Scientist: How does a small protein grip a site where greasy leucine and methionine side chains lie among charged lysines, with polar loops alongside? That is the problem posed by this actin-binding ADF family protein from Streptomyces, and the starting point is a 65-residue minibinder.

The target sequence is: MSSSASIHEGVPEAGRGIKTEHAYRFVTFKFTDDLEQIVVEEKGEREVTYDAFVAALPQDQVRFALYDFETTTADDRSIAKIVLIAWTPDSAPLKEKMLLASSREALKDALGIAGSIEIQATHTHEIGRKAIEDQVLDSSRD

The starting binder is: QEFFFREDLRELAYQILRNYRFPNREAIREFLYEFLQEFREFIGFGEEDRRELEAFREVFEEYLQ

Here is the predicted structure of the unmutated complex.
Amino acid sequence: MSSSASIHEGVPEAGRGIKTEHAYRFVTFKFTDDLEQIVVEEKGEREVTYDAFVAALPQDQVRFALYDFETTTADDRSIAKIVLIAWTPDSAPLKEKMLLASSREALKDALGIAGSIEIQATHTHEIGRKAIEDQVLDSSRD
Amino acid sequence: QEFFFREDLRELAYQILRNYRFPNREAIREFLYEFLQEFREFIGFGEEDRRELEAFREVFEEYLQ
Repeated sequence: MSSSASIHEGVPEAGRGIKTEHAYRFVTFKFTDDLEQIVVEEKGEREVTYDAFVAALPQDQVRFALYDFETTTADDRSIAKIVLIAWTPDSAPLKEKMLLASSREALKDALGIAGSIEIQATHTHEIGRKAIEDQVLDSSRD
Repeated sequence: QEFFFREDLRELAYQILRNYRFPNREAIREFLYEFLQEFREFIGFGEEDRRELEAFREVFEEYLQ
């Protein structure tokens, strides 16, 4: 077993698609079955709601996801922030949890998201819409 | 499944404790025990692998003090 997975070349491309091109509402990433690589799983359309995104997360596997979260500040400004979600459900295999931890920095480097909002969640209530919105608003500074 | 480690398991343990959020100390202990149990089931495990597992365990136990 390798202590970290390599990053498939499609990962930086999907990252640019969501960060720069605003082509997707979210992008999910998974480990290949042999646990050697992180690959793009899904590129979600802009019309997908946050709640639908969360509801689709698997209960027995880890995932990384980028989500383009939009909201409005108290002073009526529209903002959008890219949020990195590390999804680690209790039923996920130990090896996937290990590789998520050891590969997180390499993934962030490949995606160019140092300093972005990051959340790890084991249960969907930990990444409910209000929880994410609060962090996005808190990170939004003048 | 072969456990040929190309990296220091001590360093892996530090990475996990740094990059993986555990809800409480009990969850950390459970993670460690699950890891050790999985490796104990591997027949033919060499001496170098045993030393690496002990290093992994030491990092977790030190963290849990």

Colleague: It has to cover the nonpolar surface while leaving polar groups with either water or a partner. Every structure and binding effect we discuss is computed, and none is measured.

Scientist: After the double mutation Q1W/I16K, does binding to the target go down?

Colleague: Yes, it is predicted to drop, so the starting design remains the current lead. The binder's Gln1, in the opening loop, hydrogen-bonds to target Lys95, and its Ile16, in helix 1, rests against target Ala101. The variant cannot be placed reliably on the target. Losing the hydrogen bond or putting a charge at a nonpolar contact could be responsible, but the two effects cannot be separated.

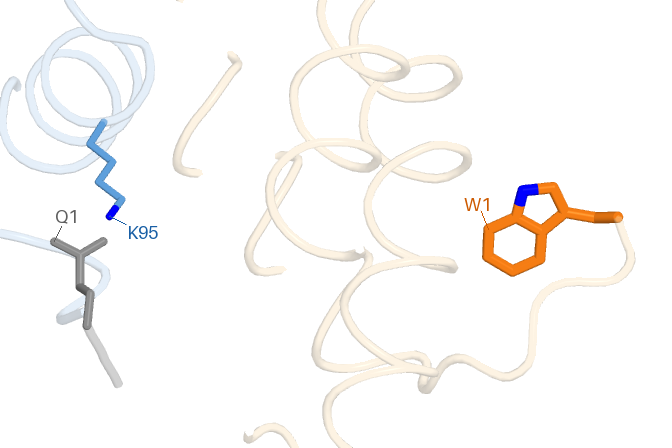
Q1W near target Lys95, with the variant laid onto the earlier pose, the old side chain gray, the new one orange and the target blue. Only one of the repeated predictions is pictured each time, with dashes for its possible hydrogen bonds; the text goes by what most predictions agree on, which may be fewer bonds.

Scientist: Would the E38D variant bind less well than the current lead?

Colleague: Yes, less well, the predictions say. Glu38 in the binder's helix 2 only grazes target Leu94 and Lys95, and no dependable pose emerges with aspartate. The charge is kept and the side chain is one carbon shorter, but such light contact does not really explain the loss.

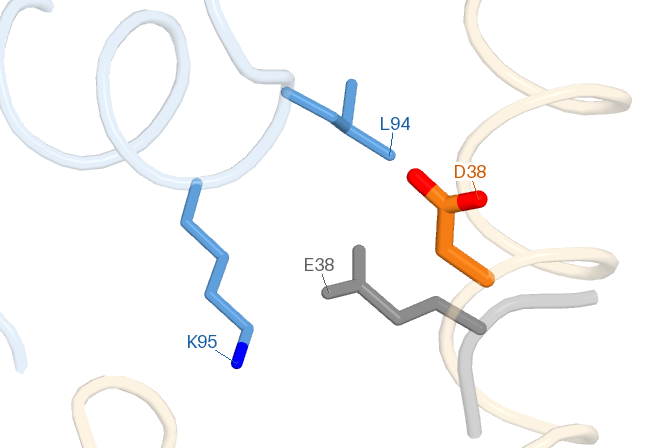
E38D beside target Leu94 and Lys95.

Scientist: Is F31P a gain-of-affinity mutation?

Colleague: No, it reduces predicted affinity. The binder's Phe31, in helix 2, lies against target Leu94 and Met98, while the proline variant's placement is uncertain. Proline removes the aromatic ring and lacks the backbone NH that a helix uses for hydrogen bonding, so both packing and fold may suffer.

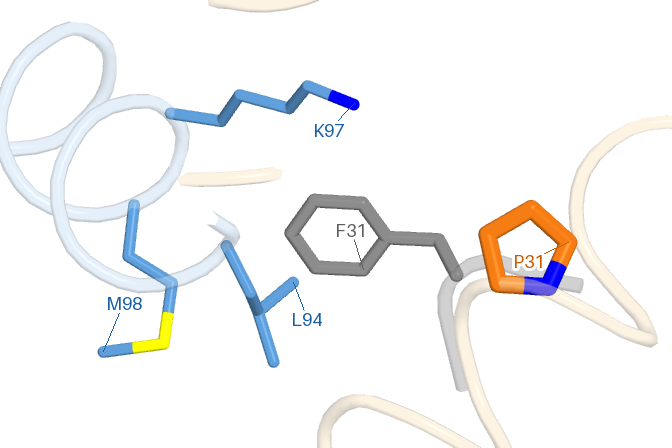
F31P laid onto the earlier pose, with target Leu94, Lys97 and Met98.

Scientist: Does binding fall after E2L?

Colleague: No, predicted binding stays level, and the mutation is not kept. Glu2 in the binder's opening loop just brushes target Met1. Leu2 hydrogen-bonds to target Lys95 through its backbone, an interaction that makes no direct use of the new side chain.

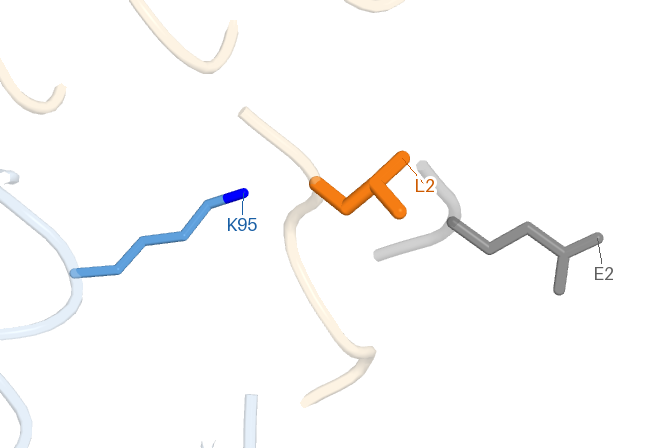
E2L near target Lys95, with the old binder laid onto the new pose.

Scientist: Would F45H bind less well than the current lead?

Colleague: No, it is predicted to bind better, and it becomes the current lead. Neither residue at this binder loop position touches the target steadily, and the binder's Glu34 loses its contact with target Leu94. The contacts leave this gain unexplained.

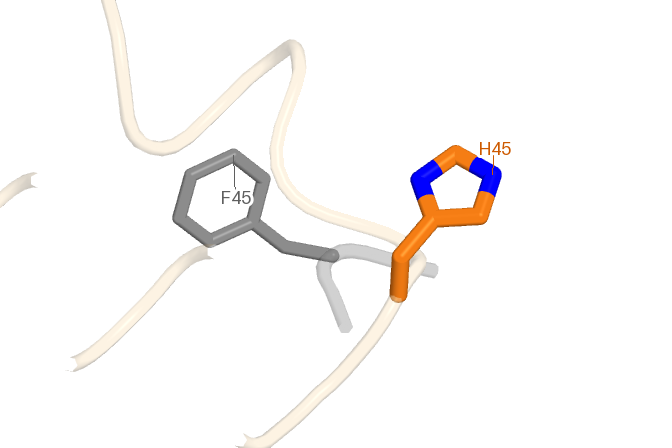
F45H, with the old binder laid onto the new pose and no target residue close enough to draw.

Scientist: Does Q15D raise affinity?

Colleague: No, computed affinity falls sharply. The binder's Gln15, in helix 1, sits against target Ser102, and the aspartate variant has no trustworthy pose. A shorter, charged residue that is less comfortable in a helix may be more than this version of the interface can absorb.

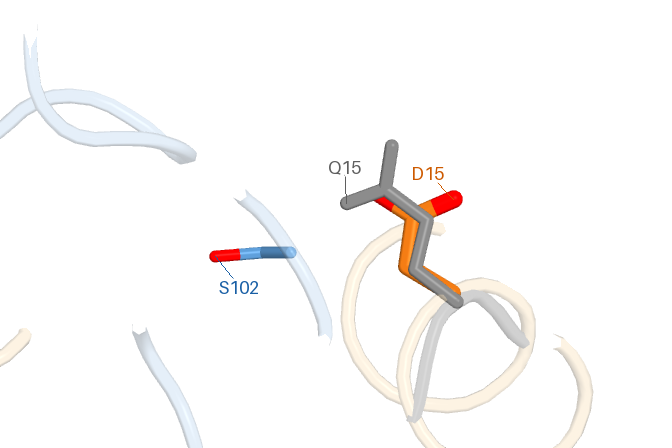
Q15D beside target Ser102.

Scientist: After E2F, does binding go down?

Colleague: No, it holds level in the predictions, so Glu2 stays. Binder residue 2 goes from skimming target Met1 to leaning on target Lys95 and Met98. As with leucine here, a new contact need not bring a net benefit.

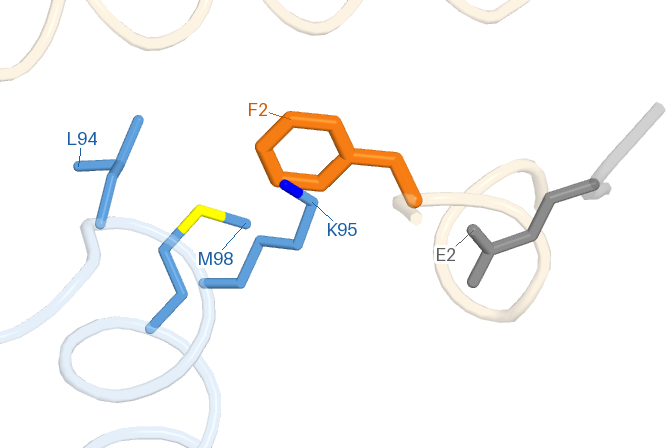
E2F with target Leu94, Lys95 and Met98, the old binder laid onto the new pose.

Scientist: Would the Q15F variant bind more weakly than the current lead?

Colleague: Yes, much more weakly, by prediction. The binder's Gln15 touches target Ser102, whereas phenylalanine leaves the complex without a reliable arrangement. A bulky ring with no hydrogen-bonding groups may fit poorly beside that small polar residue.

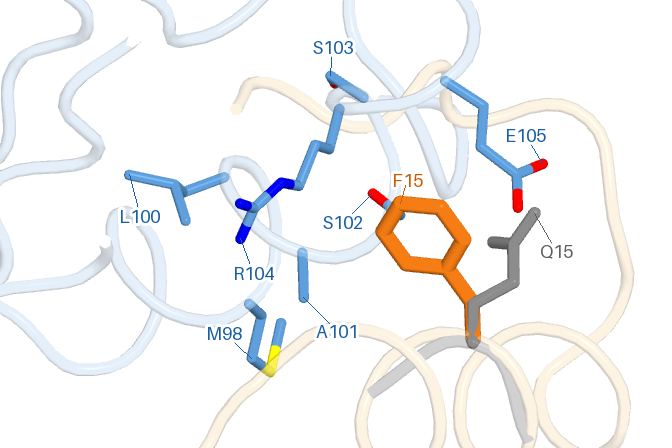
Q15F laid onto the earlier pose, near target Met98, Ala101, Ser102 and Glu105.

Scientist: Is F31V a gain in affinity?

Colleague: No, modelled affinity declines. The binder's Val31 still reaches target Leu94 and Met98. Meanwhile its Tyr20 picks up target Met98, and its Glu38 shifts from target Leu94 to Lys95. Valine probably covers the patch less fully than phenylalanine and, like proline, suits a helix less well.

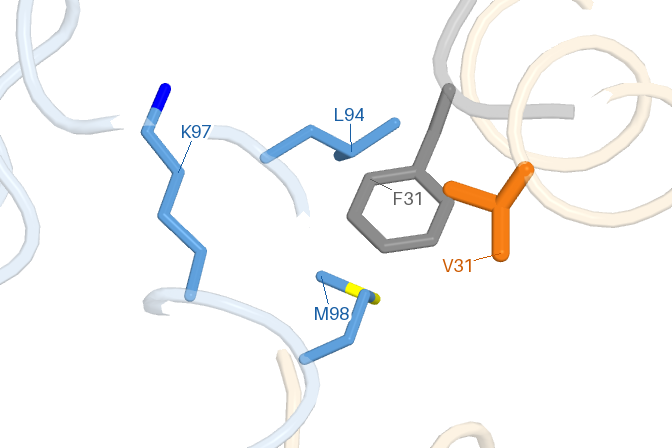
F31V against target Leu94, Lys97 and Met98.

Scientist: Does binding drop with N19T?

Colleague: No, it is expected to stay about level, and Asn19 is retained. This residue in binder helix 1 touches target Ala101 and hydrogen-bonds to its backbone, while its own backbone bonds to target Arg104. Threonine touches both and bonds to Arg104, but gives up the Ala101 bond. Elsewhere, binder Leu12 gains target Met98, binder Tyr20 trades contact with target Ala101 for a bond to the Lys97 backbone, and binder Arg21 loses its salt bridge to target Glu126. Gains and losses plausibly cancel.

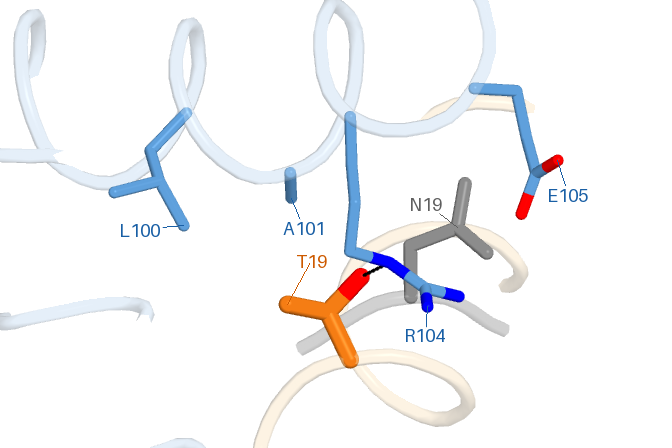
N19T among target Leu100, Ala101, Arg104 and Glu105.

Scientist: Would E7Y bind less well than the current lead?

Colleague: No, it is predicted to bind far better, and it is carried forward. Before the mutation, Glu7 in the binder's opening loop has no steady partner. Tyr7 lies against target Ser3, Ser4 and Leu99 and hydrogen-bonds to the backbone of target Leu35. Binder Phe3 also gains target Leu35 and Leu99, and binder Arg6 forms a salt bridge with target Glu36. Tyrosine offers a ring for nonpolar surface and a hydroxyl for polar backbone, which may anchor the whole loop.

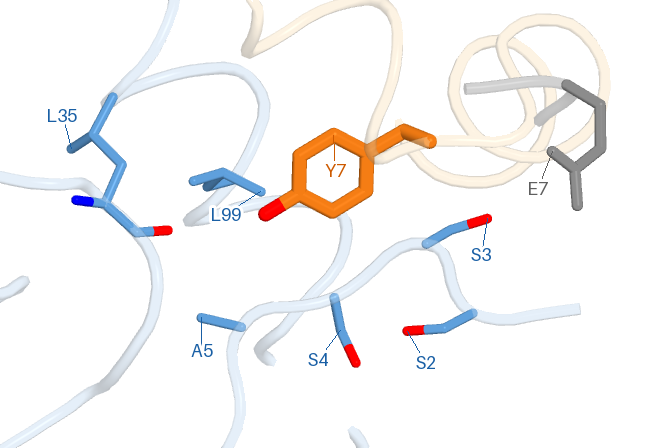
E7Y with target Ser3, Ser4, Leu35 and Leu99, the old binder laid onto the new pose.

Scientist: Is L12M a gain-of-affinity mutation?

Colleague: Yes, predicted affinity improves, making this the current lead. Leu12 in binder helix 1 touches target Met98, and methionine keeps that contact while reaching target Ser102. A backbone-to-backbone hydrogen bond also appears between binder Asp8 and target Ser2. The longer, unbranched side chain probably follows the surface more closely.

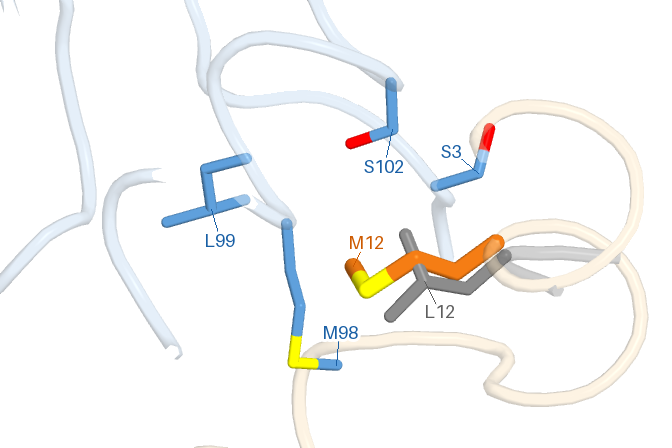
L12M among target Ser3, Met98, Leu99 and Ser102.

Scientist: After Y63R, does binding weaken?

Colleague: No, computed binding is about the same, and the mutation is left out. Position 63, in binder helix 3, has no lasting target contact with either side chain. Binder Phe3 loses touch with target Leu35, at no evident cost.

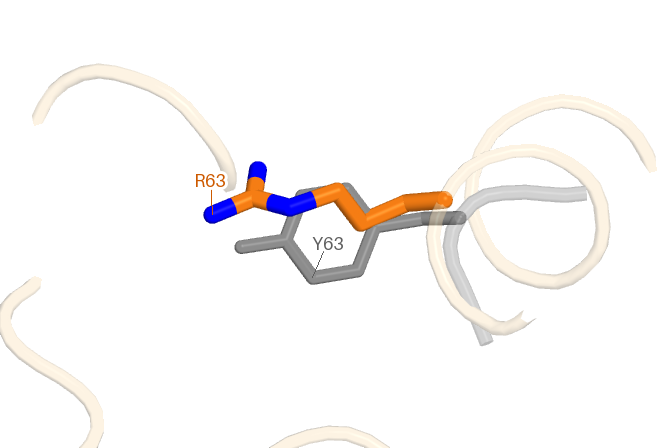
Y63R, with no target residue near enough to draw.

Scientist: Would the F3L/D8N variant bind less well than the current lead?

Colleague: Yes, the prediction is for weaker binding. In the binder's opening loop, Phe3 spans target Leu35, Lys95, Met98 and Leu99, but Leu3 reaches only target Asp34 and Leu35, while binder Phe4 picks up Leu99. Binder Asn8 preserves aspartate's contact with target Met1 and backbone bond to target Ser2. That points toward position 3, though this pair alone cannot establish it.

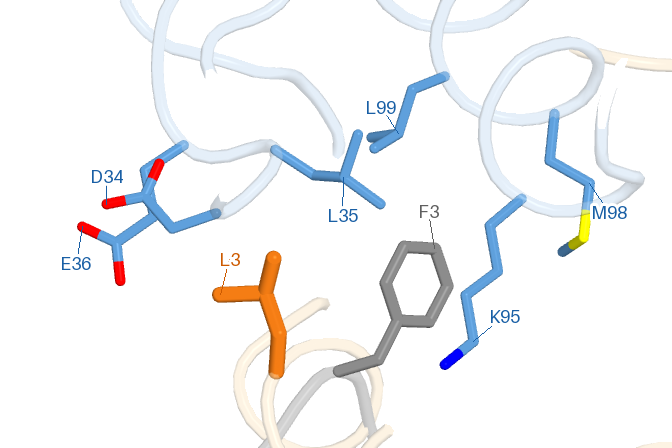
F3L with target Asp34, Leu35, Lys95, Met98 and Leu99.

Scientist: Does Q15D increase affinity when made on the current lead?

Colleague: No, predicted affinity is essentially unchanged, so Gln15 stays. Binder Asp15 keeps the contact with target Ser102 and hydrogen-bonds to target Ser3, which binder Glu11 stops touching. The binder's Tyr7 and Met12 gain target Ala5 and Leu99, respectively. The same mutation is very costly before E7Y and L12M, so perhaps a better anchored interface can accommodate it. A mutation's effect depends on its background.

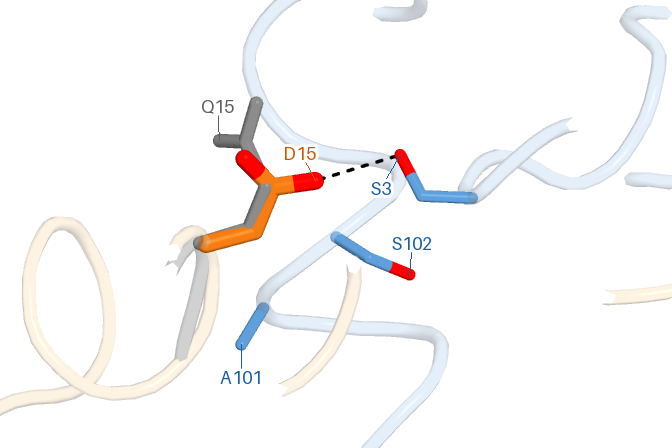
Q15D near target Ser3, Ala101 and Ser102.

Scientist: Does binding go down after F3Y?

Colleague: Yes, it goes down in the predictions. Like leucine, binder Tyr3 touches target Asp34 and Leu35 and lets go of Lys95, Met98 and Leu99. New contacts from binder Phe4 to target Met98 and binder Asn19 to target Arg104 do not make up the difference. Phenylalanine seems to have both the shape that leucine lacks and a nonpolar tip that tyrosine lacks.

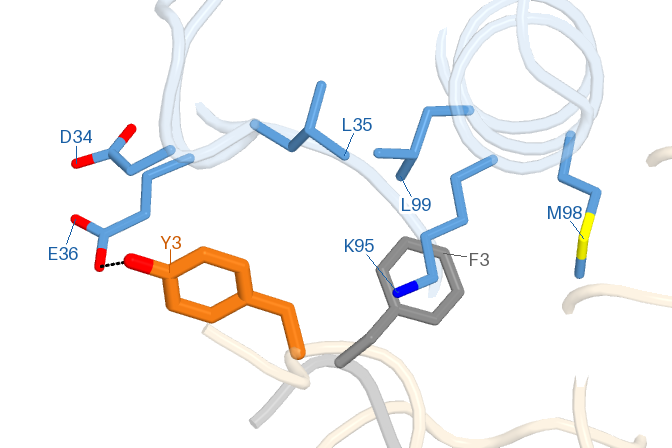
F3Y with target Asp34, Leu35, Lys95, Met98 and Leu99.

Scientist: Would R21T/E52G bind more weakly than the current lead?

Colleague: No, it is modelled as binding better, and both mutations are kept. Binder Arg21, in the loop after helix 1, forms a salt bridge with target Glu126 and a hydrogen bond to the backbone of target Gln120. Threonine gives up both, yet still touches Gln120 and bonds to it through its own backbone. Position 52, in binder helix 3, has no steady target contact before or after, and binder Met12 gains target Leu99. The contacts do not clearly explain the improvement, and neither mutation can be credited alone.

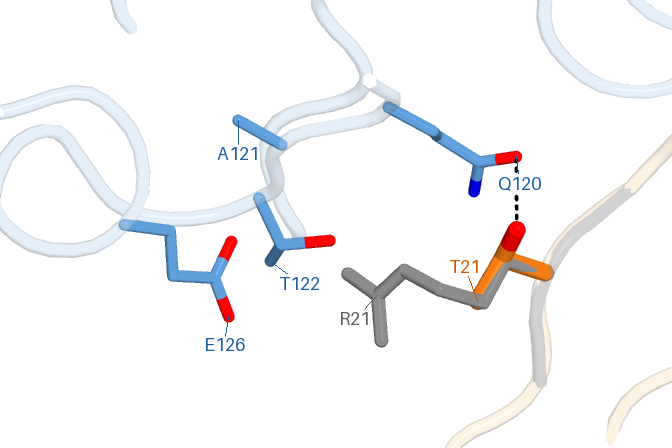
R21T near target Gln120, Ala121, Thr122 and Glu126.

Scientist: Is N19F/E34M a gain in affinity?

Colleague: No, it greatly reduces predicted affinity. Binder Phe19 touches target Ala86, Leu100, Ala101, Arg104 and Gln120, but the hydrogen bonds to Ala101 and Arg104 are gone. Met34, in binder helix 2, meets target Leu94 just as glutamate does. Binder Tyr20 gains a bond to the target's Lys97 backbone, while binder Thr21 loses its packing against Gln120. The ring may cover polar groups without satisfying them, although E34M could share the blame.

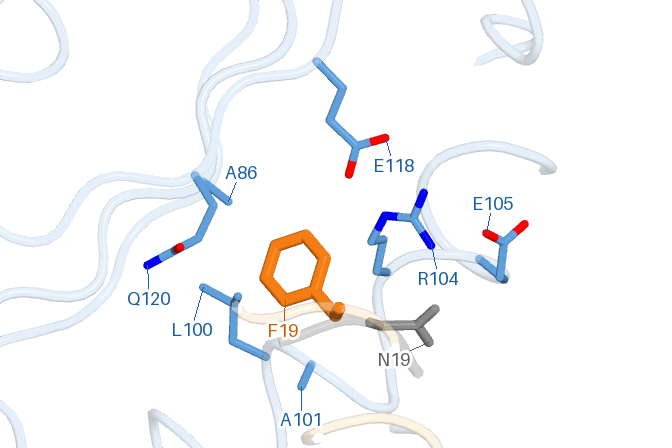
N19F among target Ala86, Leu100, Ala101, Arg104 and Gln120.

Scientist: Which design comes out best overall?

Colleague: The one carrying E7Y/L12M/R21T/F45H/E52G. It is predicted to bind far better than the start, and its interface is modelled with confidence.

Its sequence is: QEFFFRYDLREMAYQILRNYTFPNREAIREFLYEFLQEFREFIGHGEEDRRGLEAFREVFEEYLQ

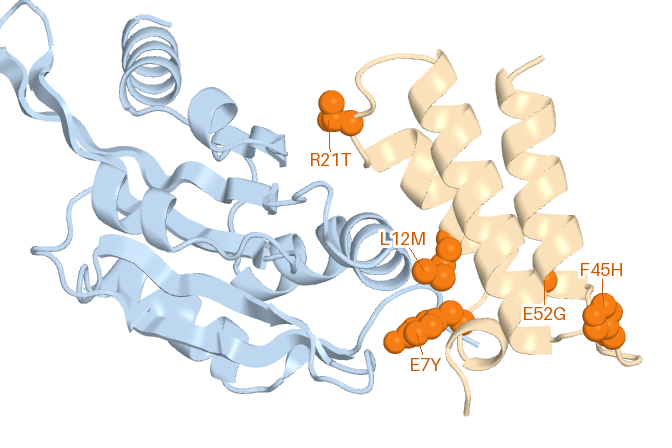
The final complex, with the target pale blue, the binder pale orange and side chains that differ from the start as orange spheres.

Scientist: So what does this target want from a binder?

Colleague: The predictions favor nonpolar cover for the target helix bearing Leu94, Met98, Leu99 and Ala101. On the binder, that means phenylalanine at positions 3 and 31 and a flexible methionine at 12, with Ile16, Tyr20, Phe35 and Phe56 also lining the interface. The largest predicted gain comes from tyrosine at 7, which combines packing with a hydrogen bond to the target's Leu35 backbone.

Around that patch, they favor polar partners: binder Arg6 for target Glu36, binder Gln15 for target Ser3 and Ser102, and asparagine or threonine at binder position 19 for target Ala101 and Arg104. Binder position 21 holds target Gln120 through its backbone and can do without the salt bridge, at least alongside E52G. Histidine is favored at binder position 45, for no reason visible in the contacts.

They argue against leucine or tyrosine at binder position 3, proline or valine at 31, phenylalanine at 15 and aspartate at 38, while aspartate at 15 is tolerated only in the later background. Lysine at 16 and phenylalanine at 19 are suspect too, although they, like leucine at 3, appear only in paired mutations.